# Side-chain changes in an antibody Fv against Cx9C motif-containing protein 4

The target was the mitochondrial Cx9C motif-containing protein 4 of *Clavispora lusitaniae*.

Target sequence: MSKPESCDENACKPFACAIQDCLIENGYNESKCTKAIDNLYKCCKQFYEENGPDAASVCCPKFNLLQLKLKQRSLGKIDAELIQSRK

Starting Fv, numbered sequentially along each chain: VH: QVQLQQSGPRLVRPSQTLSLTCAISGDSVDGGYLTWSWIRQSPSRGLEWLGRTYLNVFRLDDYAVSVKSRITVNPDTSRNQFTLQLNSVTPEDTALYYCARRSSGPERDGSYFDYWGQGTLVTVSS VL: QSALTQPASVSGSPGQSITISCTGTSSDIGRKNFVSWYQQHPDKAPKVLLYEVSKRASGVSSRFSGSKSGNTASLTISGLQAEDQADYHCSSLARNENEVFGGGTKLTVL

Modelled complex:
Amino acid sequence: MSKPESCDENACKPFACAIQDCLIENGYNESKCTKAIDNLYKCCKQFYEENGPDAASVCCPKFNLLQLKLKQRSLGKIDAELIQSRK
Amino acid sequence: QVQLQQSGPRLVRPSQTLSLTCAISGDSVDGGYLTWSWIRQSPSRGLEWLGRTYLNVFRLDDYAVSVKSRITVNPDTSRNQFTLQLNSVTPEDTALYYCARRSSGPERDGSYFDYWGQGTLVTVSS
Amino acid sequence: QSALTQPASVSGSPGQSITISCTGTSSDIGRKNFVSWYQQHPDKAPKVLLYEVSKRASGVSSRFSGSKSGNTASLTISGLQAEDQADYHCSSLARNENEVFGGGTKLTVL
């Protein structure tokens, strides 16, 4: 089973692997993989809420792109300013 | 209207690095439902897929086994393009090089290479 | 050489039907229905005709049809016309995530 090579020790790795598996299974027809993509976006939302907007994960889109994708797909909004202020 | 415009040198010496650029208009290199590939064509090998980059959710790159040790495909969101870098070329790398978009959509039940660049004939010779 | 095997050339007369074969392995053609066919006129980039074995791309004539049995896919062109003279390439998505192409078939319309 193929996995993203740069994604070894990330909490969102299972969701990134699920997207890759889905793309392979469906001949790179991404429209068949929107649920797997949404699941990764949800994981990455939590990642940025816990770590702030300047954090990085190889399994996640950058903060600004993720925020746009979450809005477009009605999956919520990252409140990274509140998370930053808590710590 | 989507267009793929290729640029790069047409003559490369053996052992050097072949670098080609595919500039995208009418679309985004990090758009959904898309992967971006380099494919080459020669009389002896026909069409040969070299590699792809997928840059929607996160970056995924896949390369053909035959060139995996020598190839990189790099997307560039700031210039809306992607590049081919093929190291240590030999005369066997002489070919017509294409960039191509593989696309699917919500109503298209399947994906295929729907837009191709104009092609760049690259000769590897001393 | 090419991962998928196609005849180097085929020919037919206007109005006839011809079939181009594409033979691979259980790791590509035989694995899933990810088979596409591309038409290429001289000095032009390839253009898709069929995908997923038998689905026609938008604007492609119903004269083009496809099928698959085991590890062999087929493109059939009925009602052959002069403008069908071109190279035809099959492709598949192999188990190792590679796109694989056939060596191409030159169709001559007599």

Every complex described here was modeled, and every binding outcome is a prediction from those models rather than a measurement.

## CDR-H3 and its neighboring loops

Variant 1, VH R102Y + VL K32G, was computed to be strongly unfavorable relative to the starting design. Originally, VH Arg102 hydrogen-bonded to the backbone of target Gly27, and VL Lys32 formed a salt bridge with target Glu25. The mutations removed two positive charges, each with a polar partner on the target. The variant could not be placed reliably on the target, so its contacts were unknown, and neither mutation could be blamed alone.

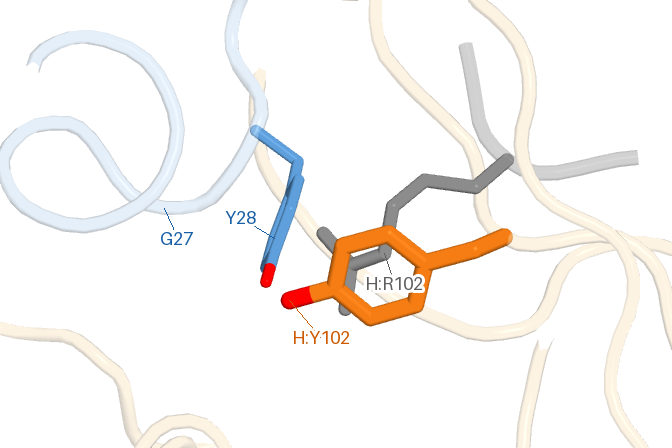
VH R102Y near target Gly27 and Tyr28, with the old side chain in gray, the new one in orange and target residues in blue. Dashes in these pictures mark polar contacts in a single prediction; the discussion ignores those that don't recur across predictions.

Variant 2, VH R102E + VH S111Y, was also computed to be highly unfavorable. VH Arg102 and VH Ser111 had both hydrogen-bonded to the backbone of target Gly27, and no dependable complex emerged once they were replaced. A charged glutamate cannot donate a hydrogen bond as arginine does, and tyrosine needs much more room than serine. Either change might have disturbed the close approach to this target loop.

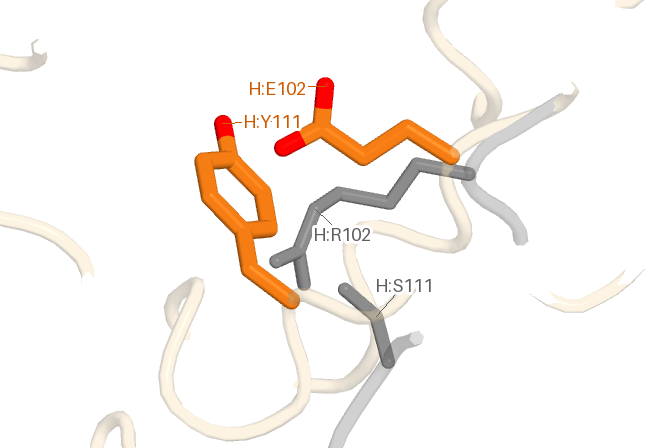
VH R102E + VH S111Y, with the earlier binder superimposed on the new pose.

For variant 3, VH D109W + VL R31L + VL F34N, the computed effect was severely unfavorable. VH Asp109 had formed a salt bridge with target Lys32, VL Phe34 had rested against target Glu25, Asn26 and Gly27, and VL Arg31 had only grazed target Ile24. Giving up a charge pair and an aromatic surface together was plausibly too costly, but the new binding mode was too uncertain to interpret. The starting design remained the running best.

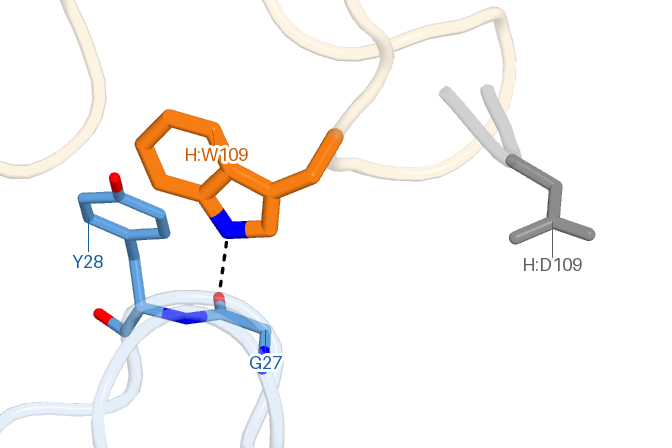
VH D109W near target Gly27 and Tyr28, with the earlier binder superimposed on the new pose.

Variant 4, VH G32S + VH R102Y, was computed to be strongly favorable and became the running best. VH Ser32, like the glycine before it, made only marginal contact with target Glu30. At VH position 102, the hydrogen bond to target Gly27 gave way to packing of the new ring against target Tyr28. The whole Fv shifted, so that VL Arg31 gained a salt bridge with target Glu25 and VL Asn98 a hydrogen bond to target Tyr28. In exchange, VH Arg52 and VH Ser104 lost their hydrogen bonds to target Tyr28 and Asn29, respectively, and VH Val57 left target Leu40.

Aromatic packing offered an attractive explanation for the gain, although the serine might also have steadied CDR-H1. The same tyrosine had appeared in variant 1, which suggested that the earlier loss arose from VL K32G or that the tyrosine depended on VH Ser32.

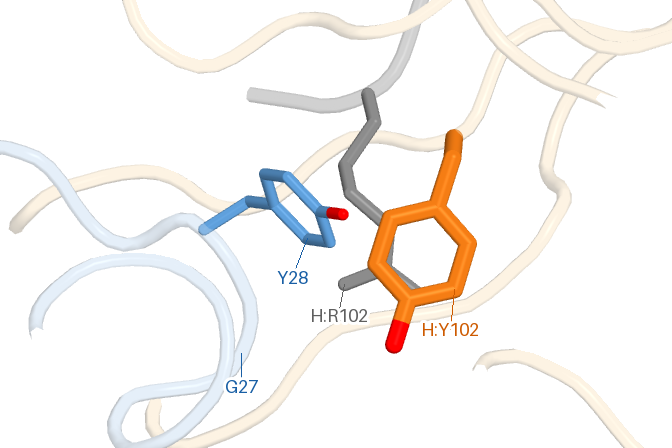
VH R102Y beside target Gly27 and Tyr28.

In variant 5, the single mutation VL N98I was computed to be very unfavorable. VL Asn98 had hydrogen-bonded to target Tyr28, and the isoleucine variant gave no trustworthy pose. Isoleucine has no polar group and branches close to the backbone, so the cost could have come from crowding or a distorted CDR-L3 as well as from the missing bond.

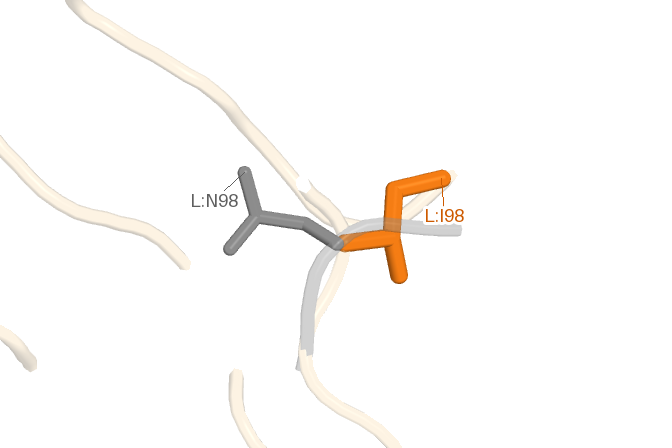
VL N98I, with the earlier binder overlaid on the new pose.

Variant 6, VH D61Q + VH S104Q, was computed to be roughly neutral and was not kept. Neither residue at VH position 61 touched the target consistently. VH Ser104 had hydrogen-bonded to the backbone of target Tyr28 and lain against target Asn29, whereas the longer glutamine both touched and hydrogen-bonded to that asparagine. One polar contact appeared to have replaced another of similar worth.

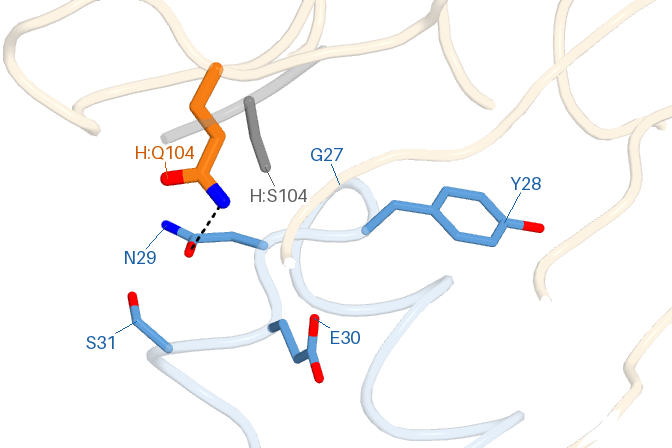
VH S104Q with the target segment from Gly27 to Ser31.

## The heavy-chain loops and the target helices

The computed effect of variant 7, VH N56A + VH F58V + VL R95S, was favorable, and all three mutations entered the running best. VH Ala56 gave up the asparagine's hydrogen bond to target Glu30 and kept only a glancing contact. VH Phe58 had reached target Ala16, Ile19, Leu40 and Cys59, of which valine retained Leu40 and Cys59. VL position 95 stayed at the fringe, near target Ile24.

Elsewhere, VH Arg52 regained its hydrogen bond to target Tyr28 as VL Asn98 lost its own, VH Tyr54 settled against that same ring, and VL Glu97 met target Ile24. The mutated sites themselves had lost contacts, so the smaller side chains may have helped by letting their neighbors seat better. Their separate contributions were unknown.

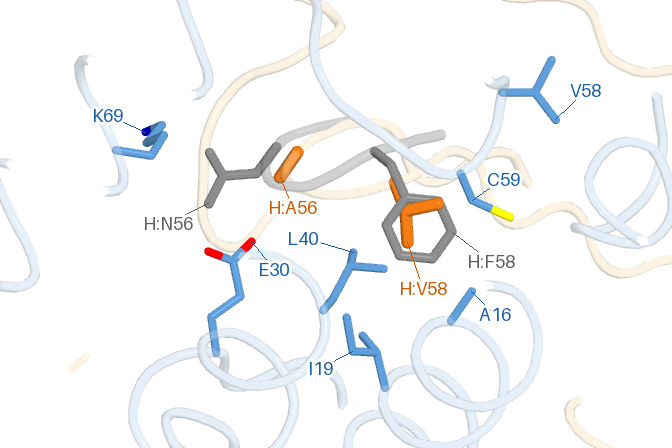
VH N56A + VH F58V among target residues including Ala16, Ile19, Glu30, Leu40 and Cys59.

Variant 8, VH L60Y + VH G105H, was computed to be unfavorable. VH Leu60 had contacted target Pro4 and Gln20. Tyrosine spread across target Lys3, Ile19, Gln20 and Leu23 and hydrogen-bonded to the backbone of target Ala16, while VH His105 lost the glycine's faint contact with target Asn29. Despite the larger local footprint, VH Tyr102 no longer packed against target Tyr28, nor VL Lys32 against target Glu25. Extra bulk on one side of the interface may have loosened the other.

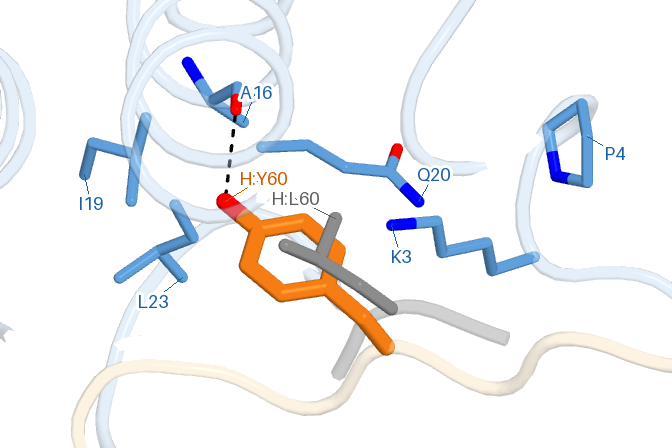
VH L60Y with target Lys3, Pro4, Ala16, Ile19, Gln20 and Leu23.

A large unfavorable change was computed for variant 9, VH Y33I. The tyrosine had covered target Asn29 and Glu30. Isoleucine preserved both the packing and the main-chain hydrogen bond with target Glu30, but no longer reached the asparagine. Beyond the mutated site, VH Arg52 lost its bond to target Tyr28, and VH Tyr54 lost its packing against target Tyr28 and Glu30. New contacts from VH Val57 to target Ile19 and Leu40 did not compensate. Because this mutation stood alone, it suggested that the ring at VH position 33 helped hold the surrounding contacts in register.

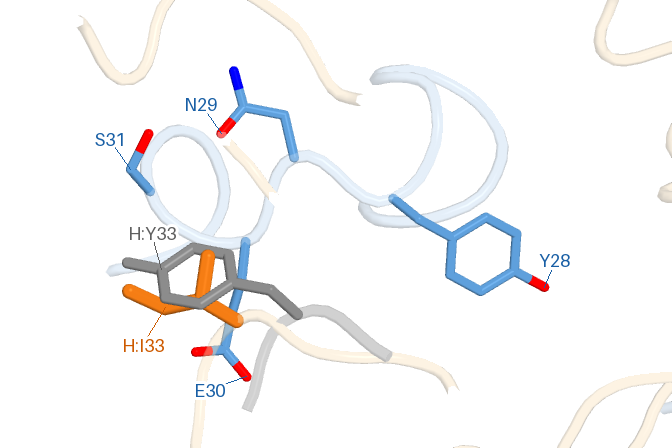
VH Y33I beside target Tyr28, Asn29, Glu30 and Ser31.

Variant 10 combined VH V58W + VH S111H + VL L93F and was computed to be strongly unfavorable. Each larger residue kept its predecessor's partners and added contact. VH Trp58 reached target Ala16, Val58 and Cys60 and hydrogen-bonded to the backbone of target Cys59, while VH His111 and VL Phe93 both pressed against target Gly27.

However, target Tyr28 lost its hydrogen bond with VH Arg52 and its packing with VH Tyr102, and target Gln20 lost its bond with VH Asp62. VH Arg108 also came close to the similarly charged target Lys32. The combined bulk probably displaced interactions worth more than those it created.

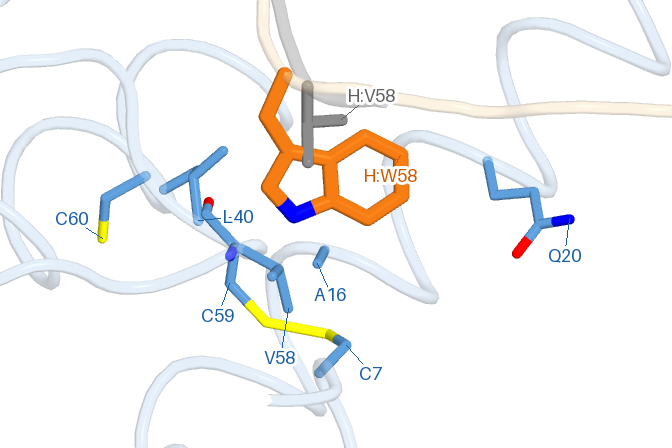
VH V58W among target residues including Ala16, Leu40, Val58, Cys59 and Cys60.

## Around target Leu23, Ile24 and Glu30

Variant 11, VH Y54R + VH V57I, was computed to be unfavorable by a wide margin. VH Tyr54 had lain against target Leu23, Tyr28 and Glu30 and hydrogen-bonded to the glutamate. Arginine made a salt bridge with target Glu30 but supplied none of that packing. VH Ile57 touched target Ile37 and Tyr41, just as valine had. Among other shifts, VH Thr35 and VH Ser104 lost their contacts with target Tyr28. The pair seemed to unsettle the fit around that ring, though which mutation was responsible remained open.

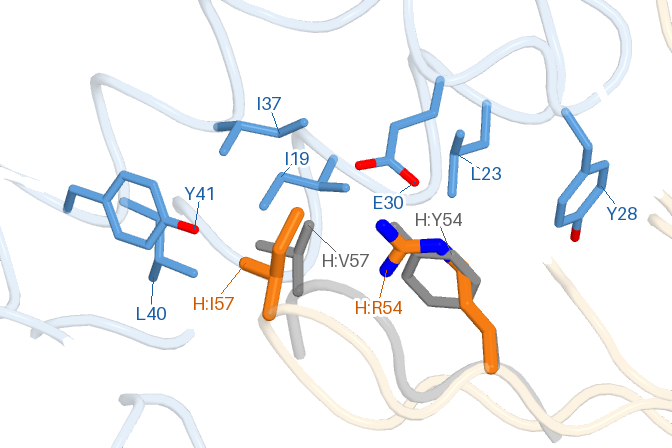
VH Y54R + VH V57I with target residues including Leu23, Tyr28, Glu30, Ile37 and Tyr41.

For variant 12, VH Y54T + VL E97G, the computed effect was about neutral, and the running best stayed as it was. VH Thr54 made no persistent contact with the target, and VL Gly97 only brushed target Ile24, against which the glutamate had packed. Meanwhile, VH Val57 gained contacts with target Ile19 and Glu30 and a hydrogen bond from its backbone to target Tyr41. This adjustment of CDR-H2 may have offset much of the loss of the tyrosine.

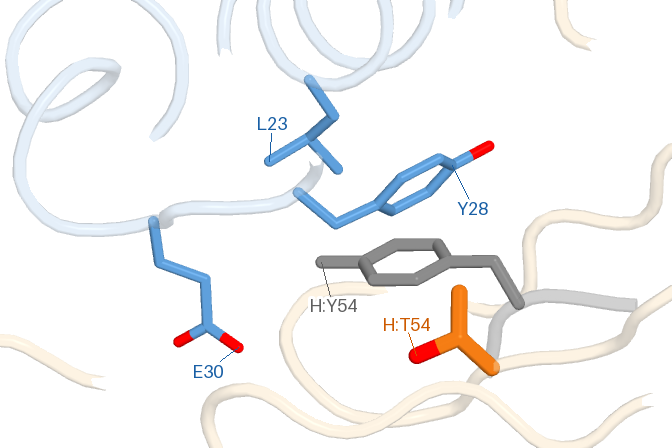
VH Y54T with target Leu23, Tyr28 and Glu30.

Variant 13 carried VL E97G alone, was computed to be slightly favorable, and became the running best. Contact with target Ile24 again dwindled, while VH Leu60 gained packing against target Ile19. Removing a carboxylate beside a hydrophobic residue, or making CDR-L3 more flexible, might have helped, but the contacts did not settle the reason. Comparison with variant 12 implied that VH Y54T had carried at most a small cost.

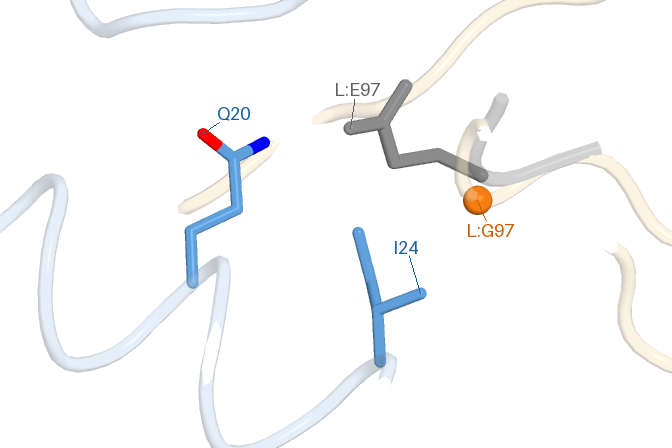
VL E97G near target Gln20 and Ile24.

Variant 14, VH Y54R + VH D109S + VH S111G, was computed to be neither favorable nor unfavorable and was set aside. This time VH Arg54 kept the packing against target Leu23, Tyr28 and Glu30 while forming its salt bridge with the glutamate. VH Ser109 gave up the salt bridge with target Lys32, and VH Gly111 the hydrogen bond to target Gly27.

Those CDR-H3 bonds were therefore dispensable in this combination, perhaps because the arginine compensated. The contrast with variant 11 suggested that the effect of VH Y54R depended on the residues around it.

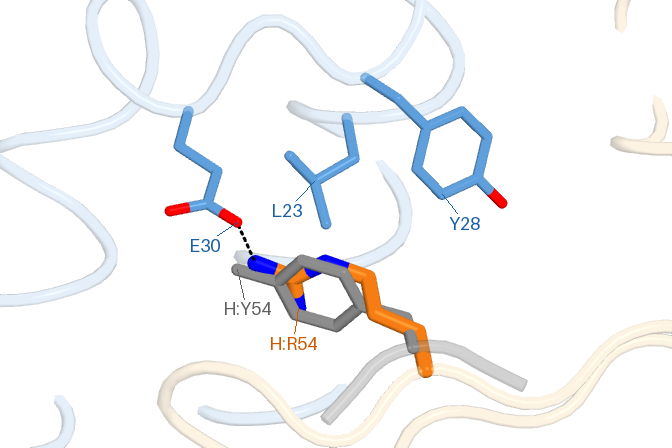
VH Y54R beside target Leu23, Tyr28 and Glu30.

## The loops facing target Ile24 to Ser31

In variant 15, VL K32Y was computed to be essentially neutral and was not retained. Lysine had both packed against target Glu25 and formed a salt bridge with it, while tyrosine kept the packing and substituted a hydrogen bond. Elsewhere, gains at target Ser31 accompanied losses at target Ile24, Glu25 and Tyr28. A positive charge thus seemed unnecessary at VL position 32. A side chain able to reach the glutamate, which the glycine of variant 1 lacked, may have mattered more.

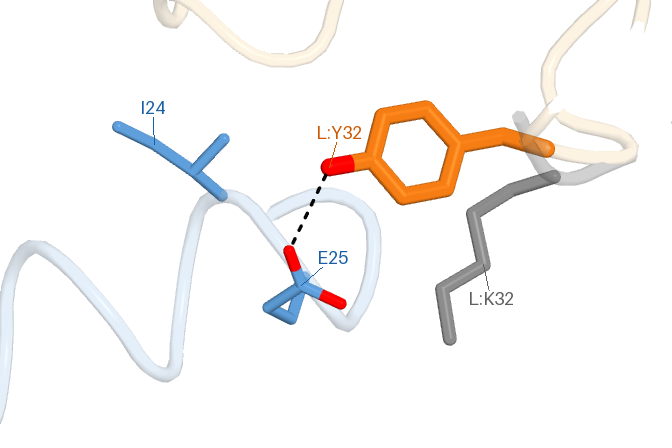
VL K32Y with target Ile24 and Glu25.

Little change was computed for variant 16, VH P106D, which was also left behind. Proline had only skimmed target Asn29 and Ser31, and aspartate found no lasting partner. VH Ser104 and VH Arg108 gained contacts with target Asn29, while VL Arg31 lost its salt bridge with target Glu25 and VH Leu60 its packing against target Ile19. Gains and losses apparently balanced.

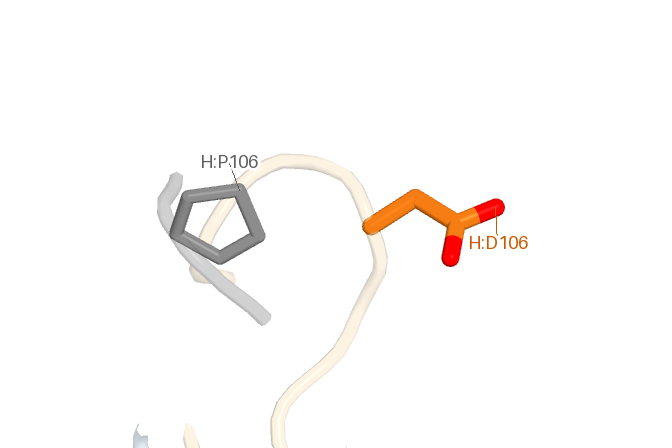
VH P106D, with the earlier binder superimposed on the new pose.

Variant 17, VL A94I, was computed to be about neutral and did not replace the running best. Isoleucine, like alanine, made only slight contact with target Ile24, so its added hydrophobic surface seemed to go unused. VL Arg31 lost a hydrogen bond to the backbone of target Ile24, and VL Leu93 moved off target Tyr28, without an evident penalty.

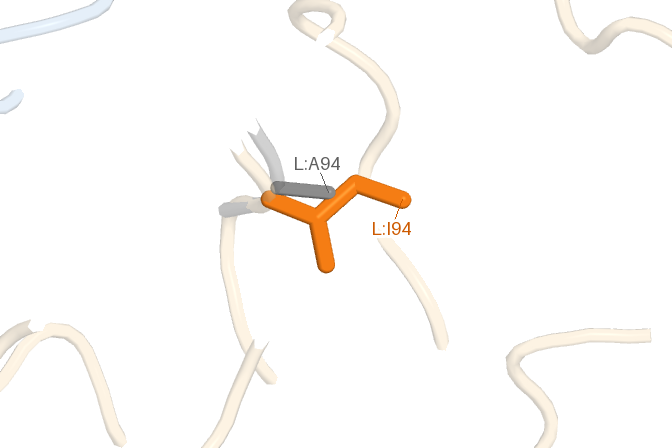
The old and new side chains of VL A94I.

## What the target wants from a binder

The best design overall was variant 13, whose computed binding was far more favorable than that of the starting Fv. It carried VH G32S + VH N56A + VH F58V + VH R102Y + VL R95S + VL E97G.

Final sequence: VH: QVQLQQSGPRLVRPSQTLSLTCAISGDSVDGSYLTWSWIRQSPSRGLEWLGRTYLAVVRLDDYAVSVKSRITVNPDTSRNQFTLQLNSVTPEDTALYYCARYSSGPERDGSYFDYWGQGTLVTVSS VL: QSALTQPASVSGSPGQSITISCTGTSSDIGRKNFVSWYQQHPDKAPKVLLYEVSKRASGVSSRFSGSKSGNTASLTISGLQAEDQADYHCSSLASNGNEVFGGGTKLTVL

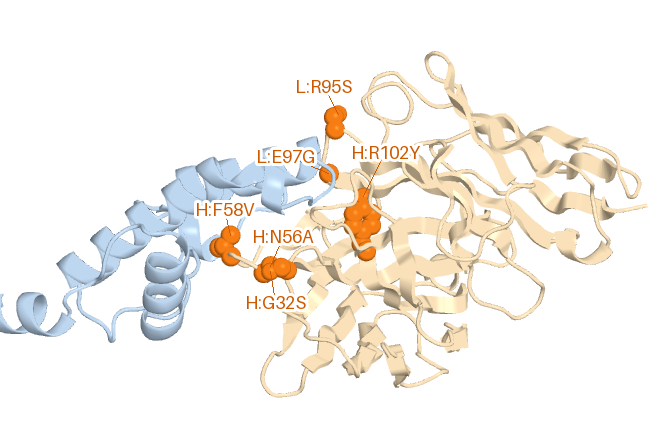
The whole final complex, with the target in pale blue, the binder in pale orange and side chains that differ from the start as orange spheres.

The predictions favored a binder that enclosed target Tyr28 and followed the surface on either side of it. In the confidently modeled final interface, VH Thr35, Arg52, Tyr54 and Tyr102 and VL Leu93 surrounded that residue, while VH Arg52 and Asp62 hydrogen-bonded to it. Tyrosine was favored at VH position 102 when paired with VH Ser32, and was strongly preferred to isoleucine at VH position 33, over target Asn29 and Glu30. VH position 54 was more adaptable, accepting threonine or arginine in some combinations.

Near target Glu25, the models favored long side chains capable of polar contacts, namely VL Arg31 and either lysine or tyrosine at VL position 32, with the ring of VL Phe34 alongside. Toward the target helices, they favored moderately sized aliphatic residues: VH Val57 against target Ile37 and Tyr41, VH Val58 against target Leu40 and the loop residue Cys59, and VH Leu60 against target Ile19 and Gln20. In CDR-L3, glycine was slightly preferred to glutamate at VL position 97, and asparagine greatly preferred to isoleucine at VL position 98.

The clearest mutations to avoid were VH Y33I and VL N98I, each tested alone. Evidence from combinations also argued against glutamate at VH position 102, bulky rings at VH positions 58, 60, 109 and 111, and stripping the large side chains from VL positions 32 and 34. In these predictions, enlarging a side chain to gain local contacts tended not to pay when it disturbed the fit around target Tyr28.